# Nanobody contacts on a Duganella response regulator receiver domain

The surface covered by this nanobody belongs to a response regulator receiver domain-containing protein from Duganella. It comprises a helix bearing acidic and hydrophobic side chains and a neighboring loop that leads into another helix.

Target sequence: MASQLASRKILIVDDNVDSVDLIADLLSMYGHVTAKAYGGAGGIETAIDFQPDVMLVDLGMPEVTGYAVVKKLRQYPQMDDVVMVAYTAWDDATTRKQTSIAGFDEHLAKPADIERLLEVISLTRPKSPVI

Starting nanobody sequence: EVQLQASGGGLVQAGGSLRLSCAASGSSSYIFGMAWYRQSPGKERELVAKSILGLTKYADSVKGRFTISNDAAKNTVDLQMNSLKPEDTAVYYCNAVAVESRTGFEGVKYVWGQGTQVTVSS

Predicted structure:
Amino acid sequence: MASQLASRKILIVDDNVDSVDLIADLLSMYGHVTAKAYGGAGGIETAIDFQPDVMLVDLGMPEVTGYAVVKKLRQYPQMDDVVMVAYTAWDDATTRKQTSIAGFDEHLAKPADIERLLEVISLTRPKSPVI
Amino acid sequence: EVQLQASGGGLVQAGGSLRLSCAASGSSSYIFGMAWYRQSPGKERELVAKSILGLTKYADSVKGRFTISNDAAKNTVDLQMNSLKPEDTAVYYCNAVAVESRTGFEGVKYVWGQGTQVTVSS
Repeated sequence: MASQLASRKILIVDDNVDSVDLIADLLSMYGHVTAKAYGGAGGIETAIDFQPDVMLVDLGMPEVTGYAVVKKLRQYPQMDDVVMVAYTAWDDATTRKQTSIAGFDEHLAKPADIERLLEVISLTRPKSPVI
Repeated sequence: EVQLQASGGGLVQAGGSLRLSCAASGSSSYIFGMAWYRQSPGKERELVAKSILGLTKYADSVKGRFTISNDAAKNTVDLQMNSLKPEDTAVYYCNAVAVESRTGFEGVKYVWGQGTQVTVSS
């Protein structure tokens, strides 16, 4: 039985609508609070409004890439404590270095099952409620 | 390609019961979950019940009256509807979440079955 004390606010940013919807749905059924964005521009906007604990960000989105999302968001001090996870099919050493330089905290290779996603999310610190 | 066949709709008096069944057949895709939605005239389609990877969720309006159950061996999901009310009158649709691989969330497709009418008379 998963702990209720580990609930996180999770934002999923990926241009693959059906994948985002399924991931968000599953994480919500596991007790997390989720938000979705289907592109990089929406991801930036939603991140500021939602104030997530963890972001899962695809790198290869059209127009605004996952790299651009994270680089932009790290300019905001309120995003300093957000765990930024690159969730991508690209898992080579060059890509892992690029994600680290861009400001991602973690790199998760596709494909990953629900247990792997929950594992990566559980490594984050829960955010305190904002008054 | 996954195909869904829904059955079990009909006309029933308030307080009665119906059992809907949805069977998935077809391609080599894996079924992650199945769900029932409904749409009443003039309203948007809403979730009734879902079962994904052994987890279940119900709309508040049907909790305690409806039960979703699945048979993984038959690739079926049933919706047992008890204590029916006129407000439950709707077209009911089954839905499946199919994936290309047992691992990951790539190749996700939401597949819809044909609707089946449920009419609850007072």

All structures and effects described here come from a computational model and have not been verified by experiment. Numbering is sequential along each chain. Every mutant is built on the parent, meaning the best nanobody up to that point.

## CDR2 and CDR3 along the hydrophobic face

L55F, T56F and F105Y together give a large predicted loss. In the parent, Leu55 lies against target Met29 and Tyr30, Thr56 grazes target Met29, and Phe105 nestles among target Leu22, Ile23, Leu26, Ile114 and Leu117. The added hydroxyl may suit these nonpolar surroundings poorly, but the mutant cannot be placed reliably, leaving the cause open.

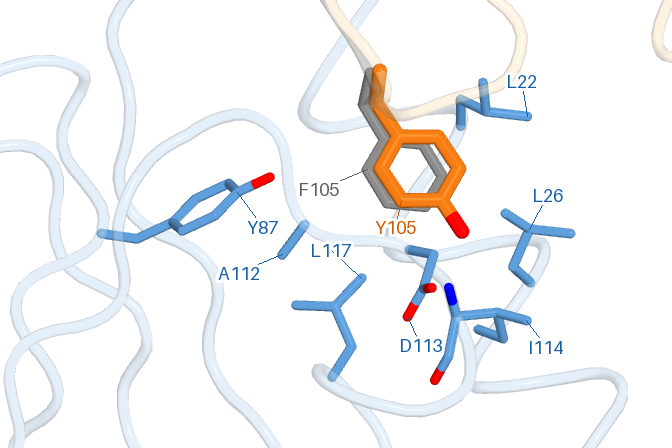
F105Y near target Leu22, Leu26, Ile114 and Leu117, with the old side chain gray, the new one orange and target residues blue. The close-ups each come from a single predicted structure, whose polar contacts are dashed; the description keeps to bonds found in a majority of the models.

Combining I52Y, E106L and V108T is expected to reduce affinity sharply. Binder Ile52 originally meets target Leu26, Glu106 meets target Lys110, and Val108 covers target Asp18, Ser19 and Leu22. No dependable complex emerges; crowding, a lost charge attraction and added polarity are all possible causes.

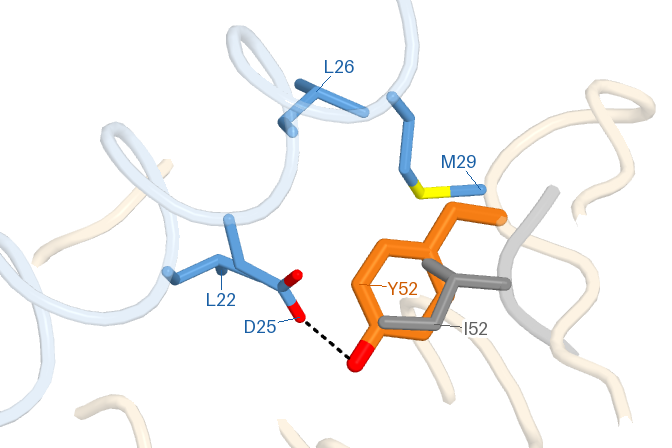
I52Y beside target Leu22, Asp25, Leu26 and Met29.

With G104Y and F105G, predicted affinity decreases greatly. The aromatic ring moves to a position that only skims target Pro111, Ala112 and Asp113. This plausibly empties the hydrophobic pocket that binder Phe105 fills, although the new arrangement is uncertain.

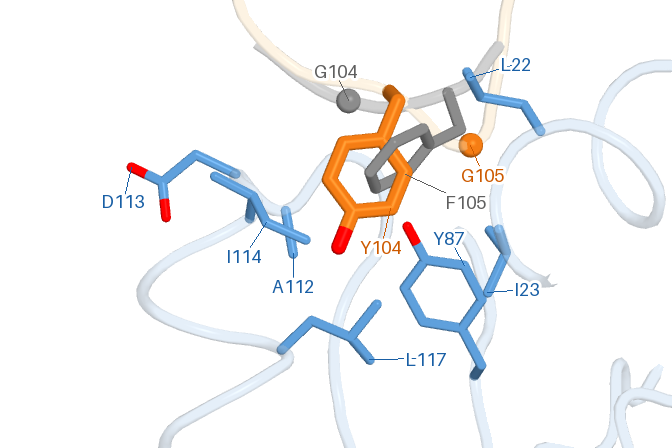
G104Y and F105G with target Leu22, Ile23, Ala112, Asp113 and Ile114.

The L55I and E106D mutant is predicted to bind far more weakly. Both changes preserve chemical character, but one shifts a branch point beside target Met29 and Tyr30, and the other shortens the reach toward target Lys110. Shape may therefore matter here, though there is no trustworthy complex to inspect.

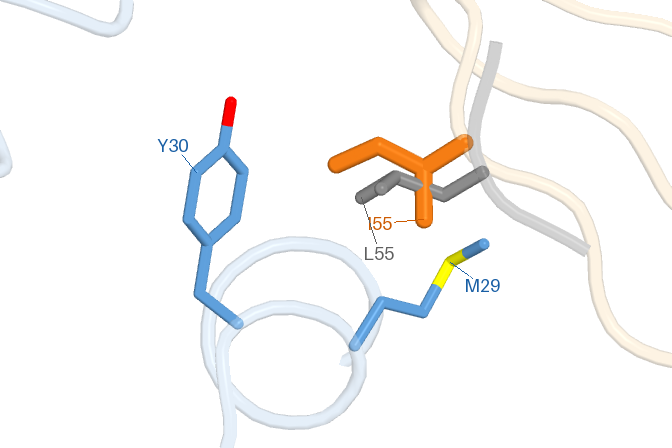
L55I next to target Met29 and Tyr30.

Pairing I52L with T56L is expected to enhance affinity, and both changes enter the parent. Where binder Ile52 rests on target Leu26, Leu52 spans target Leu22, Asp25, Leu26 and Met29. Binder position 56 still only brushes target Met29, and Phe32 leaves target Leu22. A better fit of Leu52 along the helix is a likely explanation, but neither change is tested alone.

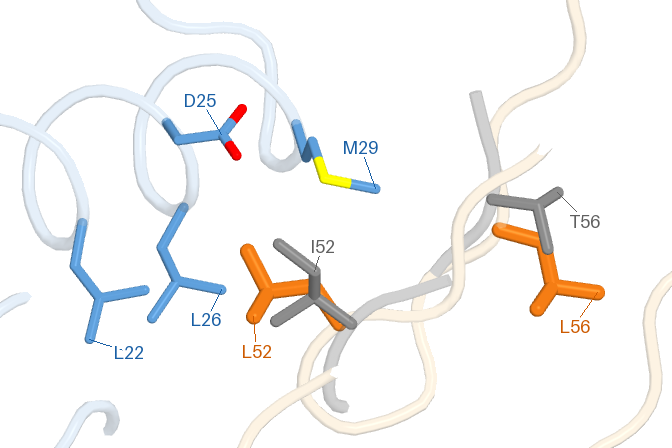
I52L and T56L with target Leu22, Asp25, Leu26 and Met29.

## CDR3 between the helix and the loop

G104A with Y110L is expected to hurt substantially. Binder Gly104 sits lightly against the target loop, while Tyr110 contacts target Asp18 and hydrogen-bonds to the backbone of target Leu22. A leucine side chain cannot supply that bond, but without a reliable complex either change could be responsible.

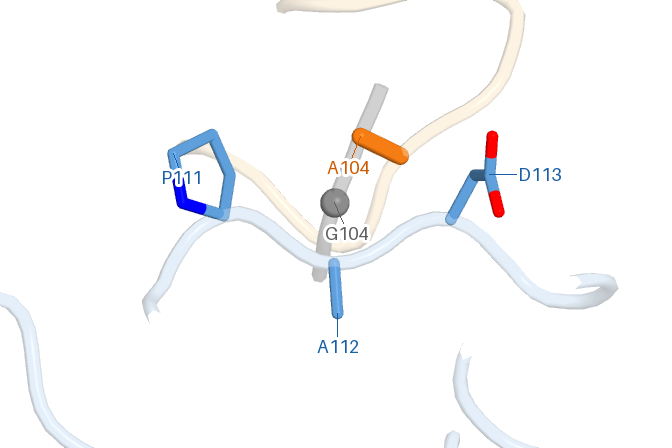
G104A beside target Pro111, Ala112 and Asp113.

For F105H plus Y110G, the predicted loss is large. Histidine puts a polar ring where binder Phe105 meets the target's leucines and isoleucines, and glycine removes the side chain that lies on target Asp18. Both could weaken the interface, and the model settles on no clear binding geometry.

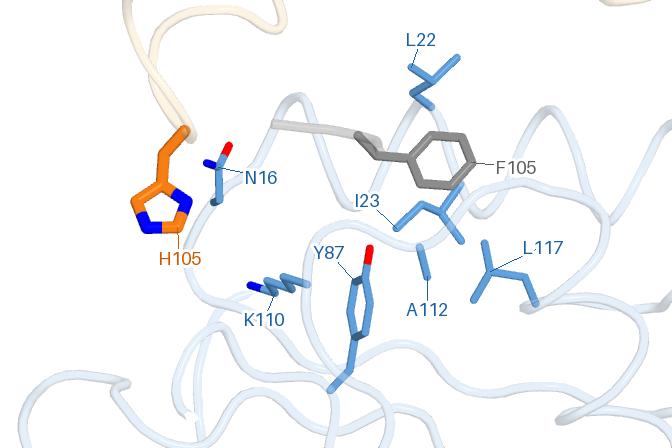
F105H, superimposed on the parent's pose, among target Leu22, Ile23, Tyr87, Ala112 and Leu117.

When L55I accompanies T103P, predicted affinity falls steeply. The parent's Leu55 contacts target Met29 and Tyr30, and its Thr103 contacts target Asp113; the mutant's contacts are unresolved. Proline may distort CDR3, while the recurrence of L55I in a large loss casts suspicion on isoleucine without isolating it.

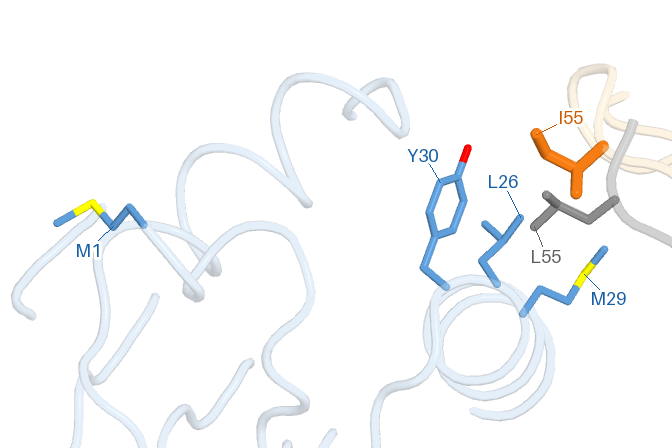
L55I with target Met1, Leu26, Met29 and Tyr30.

T103V and Y110W are together expected to reduce affinity. Binder Val103 largely gives up threonine's contact with target Asp113. The new tryptophan covers target Asp18, Asp21 and Leu22, hydrogen-bonding to the backbone of Asp18 instead of Leu22, and binder Phe32 returns to target Leu22. The broader coverage apparently fails to offset what is lost.

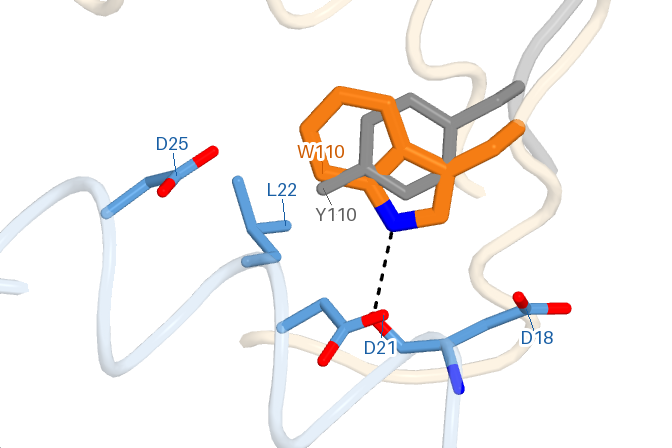
Y110W against target Asp18, Asp21, Leu22 and Asp25.

A mutant carrying I31V and F105L is predicted to bind more weakly. Binder position 31 has no lasting contact in either form. Binder Leu105 keeps target Ile23 and Ile114 but loses Leu22, Leu26 and Leu117, and its backbone hydrogen bond moves from target Ser19 to the Ala112 backbone. Binder Phe32 and Glu106 pick up target Ile114 and Pro111, respectively, while Thr103 leaves target Asp113. Poorer filling of the pocket may contribute.

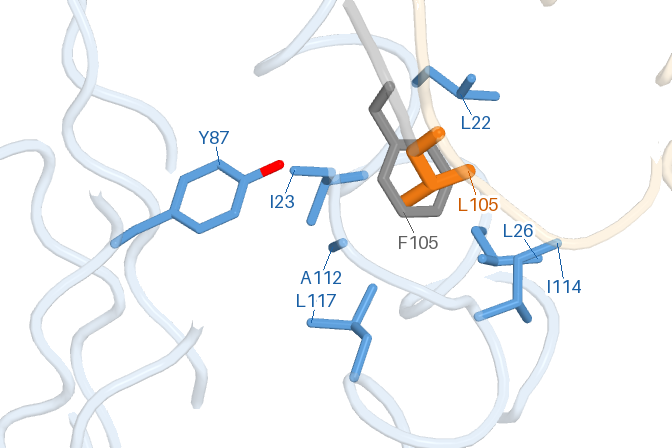
F105L among target Leu22, Ile23, Leu26, Ala112, Ile114 and Leu117.

G104T combined with F105L yields a predicted gain and becomes the parent. Binder Leu105 again bonds to the target Ala112 backbone, and Phe32 and Glu106 make the same new contacts. Now, however, binder Thr104 presses on target Pro111, Ala112 and Asp113, which glycine scarcely reaches, and Thr103 forms a main-chain hydrogen bond with target Ile114. The contrast with the preceding mutant suggests that leucine works when its neighbors also engage the loop, although the absence of I31V could matter too.

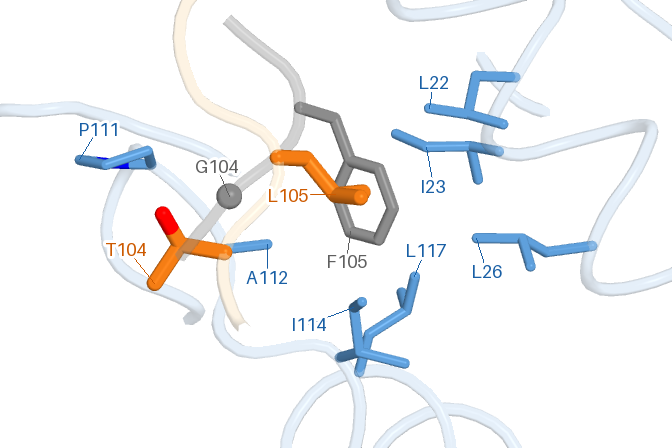
G104T and F105L with target Ile23, Pro111, Ala112 and Ile114.

## The acidic patch and the interface rim

L53Y with Y110R is expected to hurt. Binder Tyr53 meets target Leu26 and Ile114 more fully than leucine does, and Phe32 gains target Leu22 and Leu26. However, the parent's Tyr110 now lies across target Asp18, Asp21 and Leu22, with hydrogen bonds to Asp18, Asp25 and the Leu22 backbone. Arginine merely grazes target Asp25, and binder Val108 loses target Ser19. Complementary charge seems a poor substitute for the ring's fit.

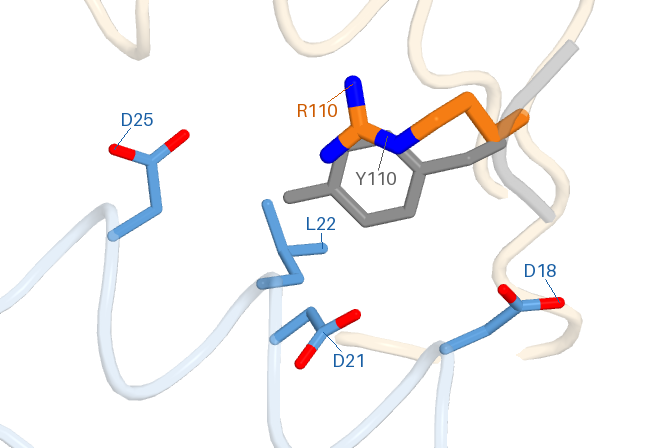
Y110R near target Asp18, Asp21, Leu22 and Asp25.

With K57R and T103N, predicted affinity decreases. Binder Arg57 retains lysine's contact with target Met29 and adds hydrogen bonds to target Ser28, while Asn103 preserves the main-chain bond to target Ile114. These contacts do not explain the loss.

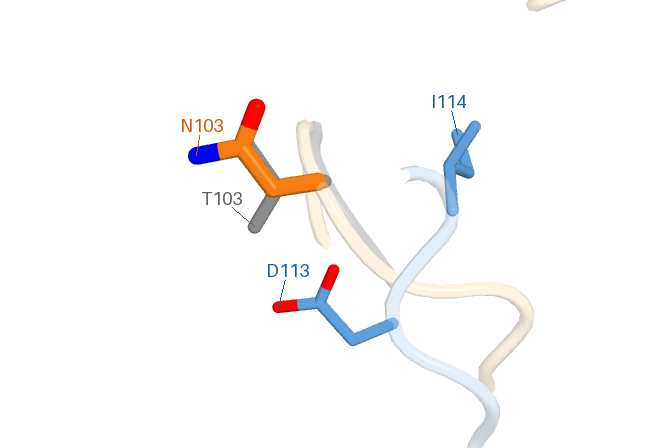
T103N beside target Asp113 and Ile114.

The F32L, A98S and T103N mutant is predicted to bind more tightly, and all three changes are carried forward. Binder Leu32 keeps the contact with target Ile114, Asn103 keeps the backbone bond to it, and position 98 still makes no stable contact. Binder Leu105 gains target Leu22, whereas Thr104 withdraws from target Pro111 and Ala112. The binder loops may settle differently, but no single change can be credited.

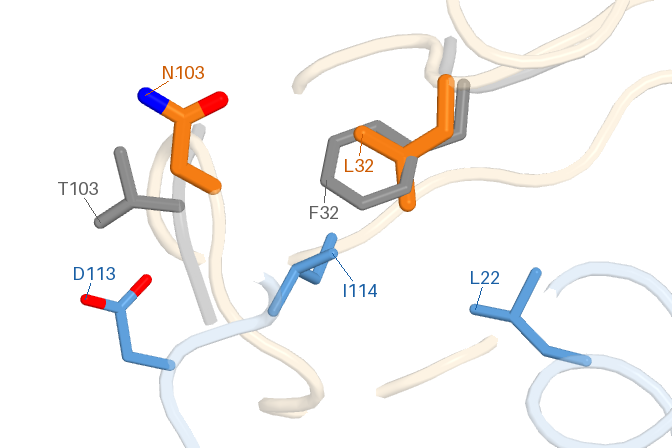
F32L and T103N with target Leu22, Asp113 and Ile114.

Introducing L53S, K57L and Y110N brings a large predicted loss. Binder Ser53 hardly reaches target Leu26 and Ile114, on which Leu53 now rests, and Leu57 loosens the contact with target Met29. Binder Asn110 replaces tyrosine's network with a glancing contact at target Asp18. Although binder Leu32 gains target Leu22, the combined retreat from the helix probably dominates.

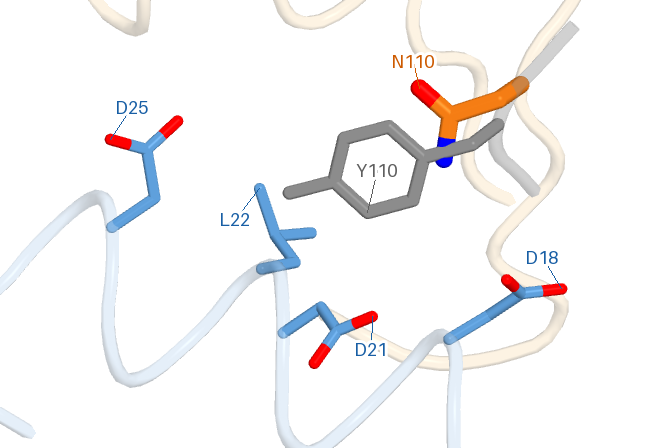
Y110N near target Asp18, Asp21, Leu22 and Asp25.

Together, L53A, L56W and L105I are expected to reduce affinity. Binder Ala53 loses most contact with target Leu26 and Ile114, and Trp56, despite its size, remains marginal to target Met29. Binder Ile105 retains leucine's contacts and adds packing against target Ala112. Elsewhere, binder Leu32 gains target Leu22 and Glu106 gains target Lys110, but Tyr110 loses its bond to target Asp25. That loss and the shorter Ala53 may outweigh the additions.

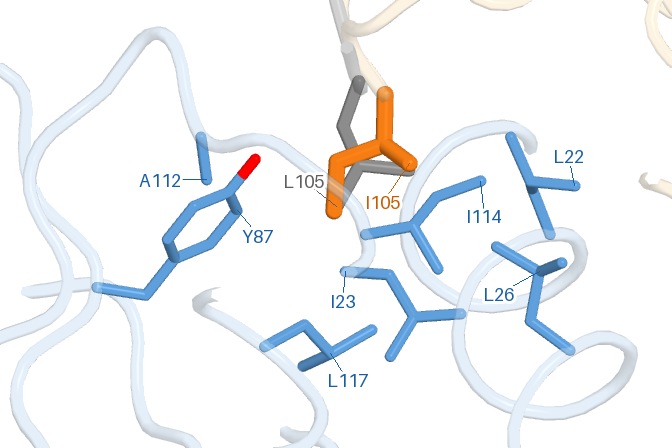
L105I among target Leu22, Ile23, Ala112 and Ile114.

K57R and E100L leave predicted affinity essentially unchanged, so the parent is retained. Binder Arg57 again adds hydrogen bonds to target Ser28 while staying on Met29, and binder position 100 has no persistent contact before or after. The new bonds may simply replace bonds to water.

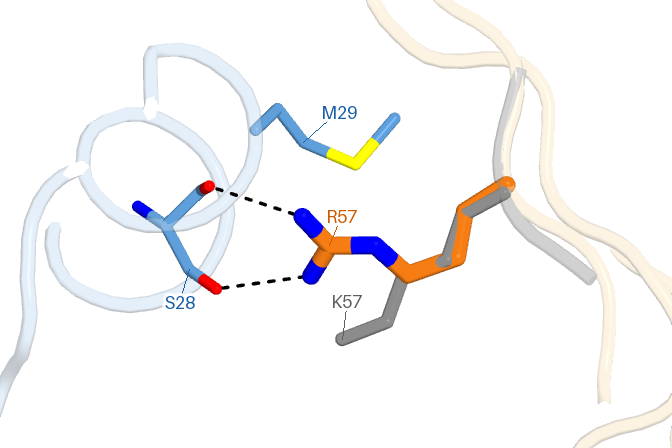
K57R beside target Ser28 and Met29.

S28G with K57R is expected to neither help nor hurt, and is not carried forward. Binder position 28 makes no consistent contact as serine or glycine. Arginine once more supplements the contact at target Met29 with bonds to the target's own Ser28, with no evident benefit.

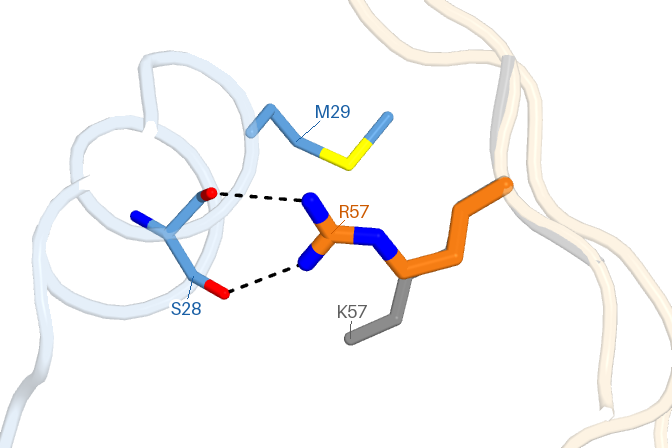
K57R with target Ser28 and Met29.

## The interface as a whole

The best design carries F32L, I52L, T56L, A98S, T103N, G104T and F105L. It is predicted to bind far more tightly than the starting nanobody, and its interface is modelled with confidence.

Final nanobody sequence: EVQLQASGGGLVQAGGSLRLSCAASGSSSYILGMAWYRQSPGKERELVAKSLLGLLKYADSVKGRFTISNDAAKNTVDLQMNSLKPEDTAVYYCNAVSVESRNTLEGVKYVWGQGTQVTVSS

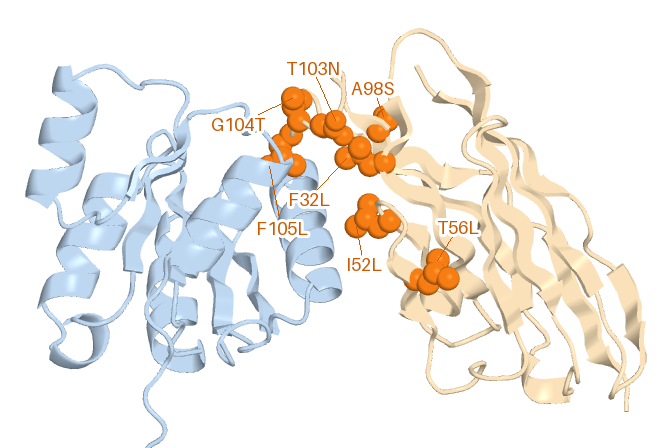
The whole final complex, with the target pale blue, the binder pale orange and side chains that differ from the start as orange spheres.

Along the target helix, the predictions favor aliphatic side chains: binder Leu52, Leu53 and Leu55 collectively cover target Leu22, Leu26, Met29 and Tyr30, with Val97 and Val108 also meeting target Leu22. At the acidic patch they favor binder Tyr110, which combines ring packing with hydrogen bonds. Binder Lys50 forms a salt bridge to target Asp25, though it is never varied.

At the target loop, the favored arrangement pairs the backbones of binder Asn103 and Leu105 with target Ile114 and Ala112, while binder Leu32 rests on target Ile114 and Glu106 on target Pro111. Binder position 105 appears to need a hydrophobic side chain, with leucine favored in the company of Thr104.

The predictions disfavor mutants that replace binder Tyr110, shrink Leu53, alter Leu55, or put glycine or a more polar ring at position 105, and they show no reward for extra hydrogen bonds to target Ser28. Because every mutant combines changes, these preferences for individual positions remain inferences.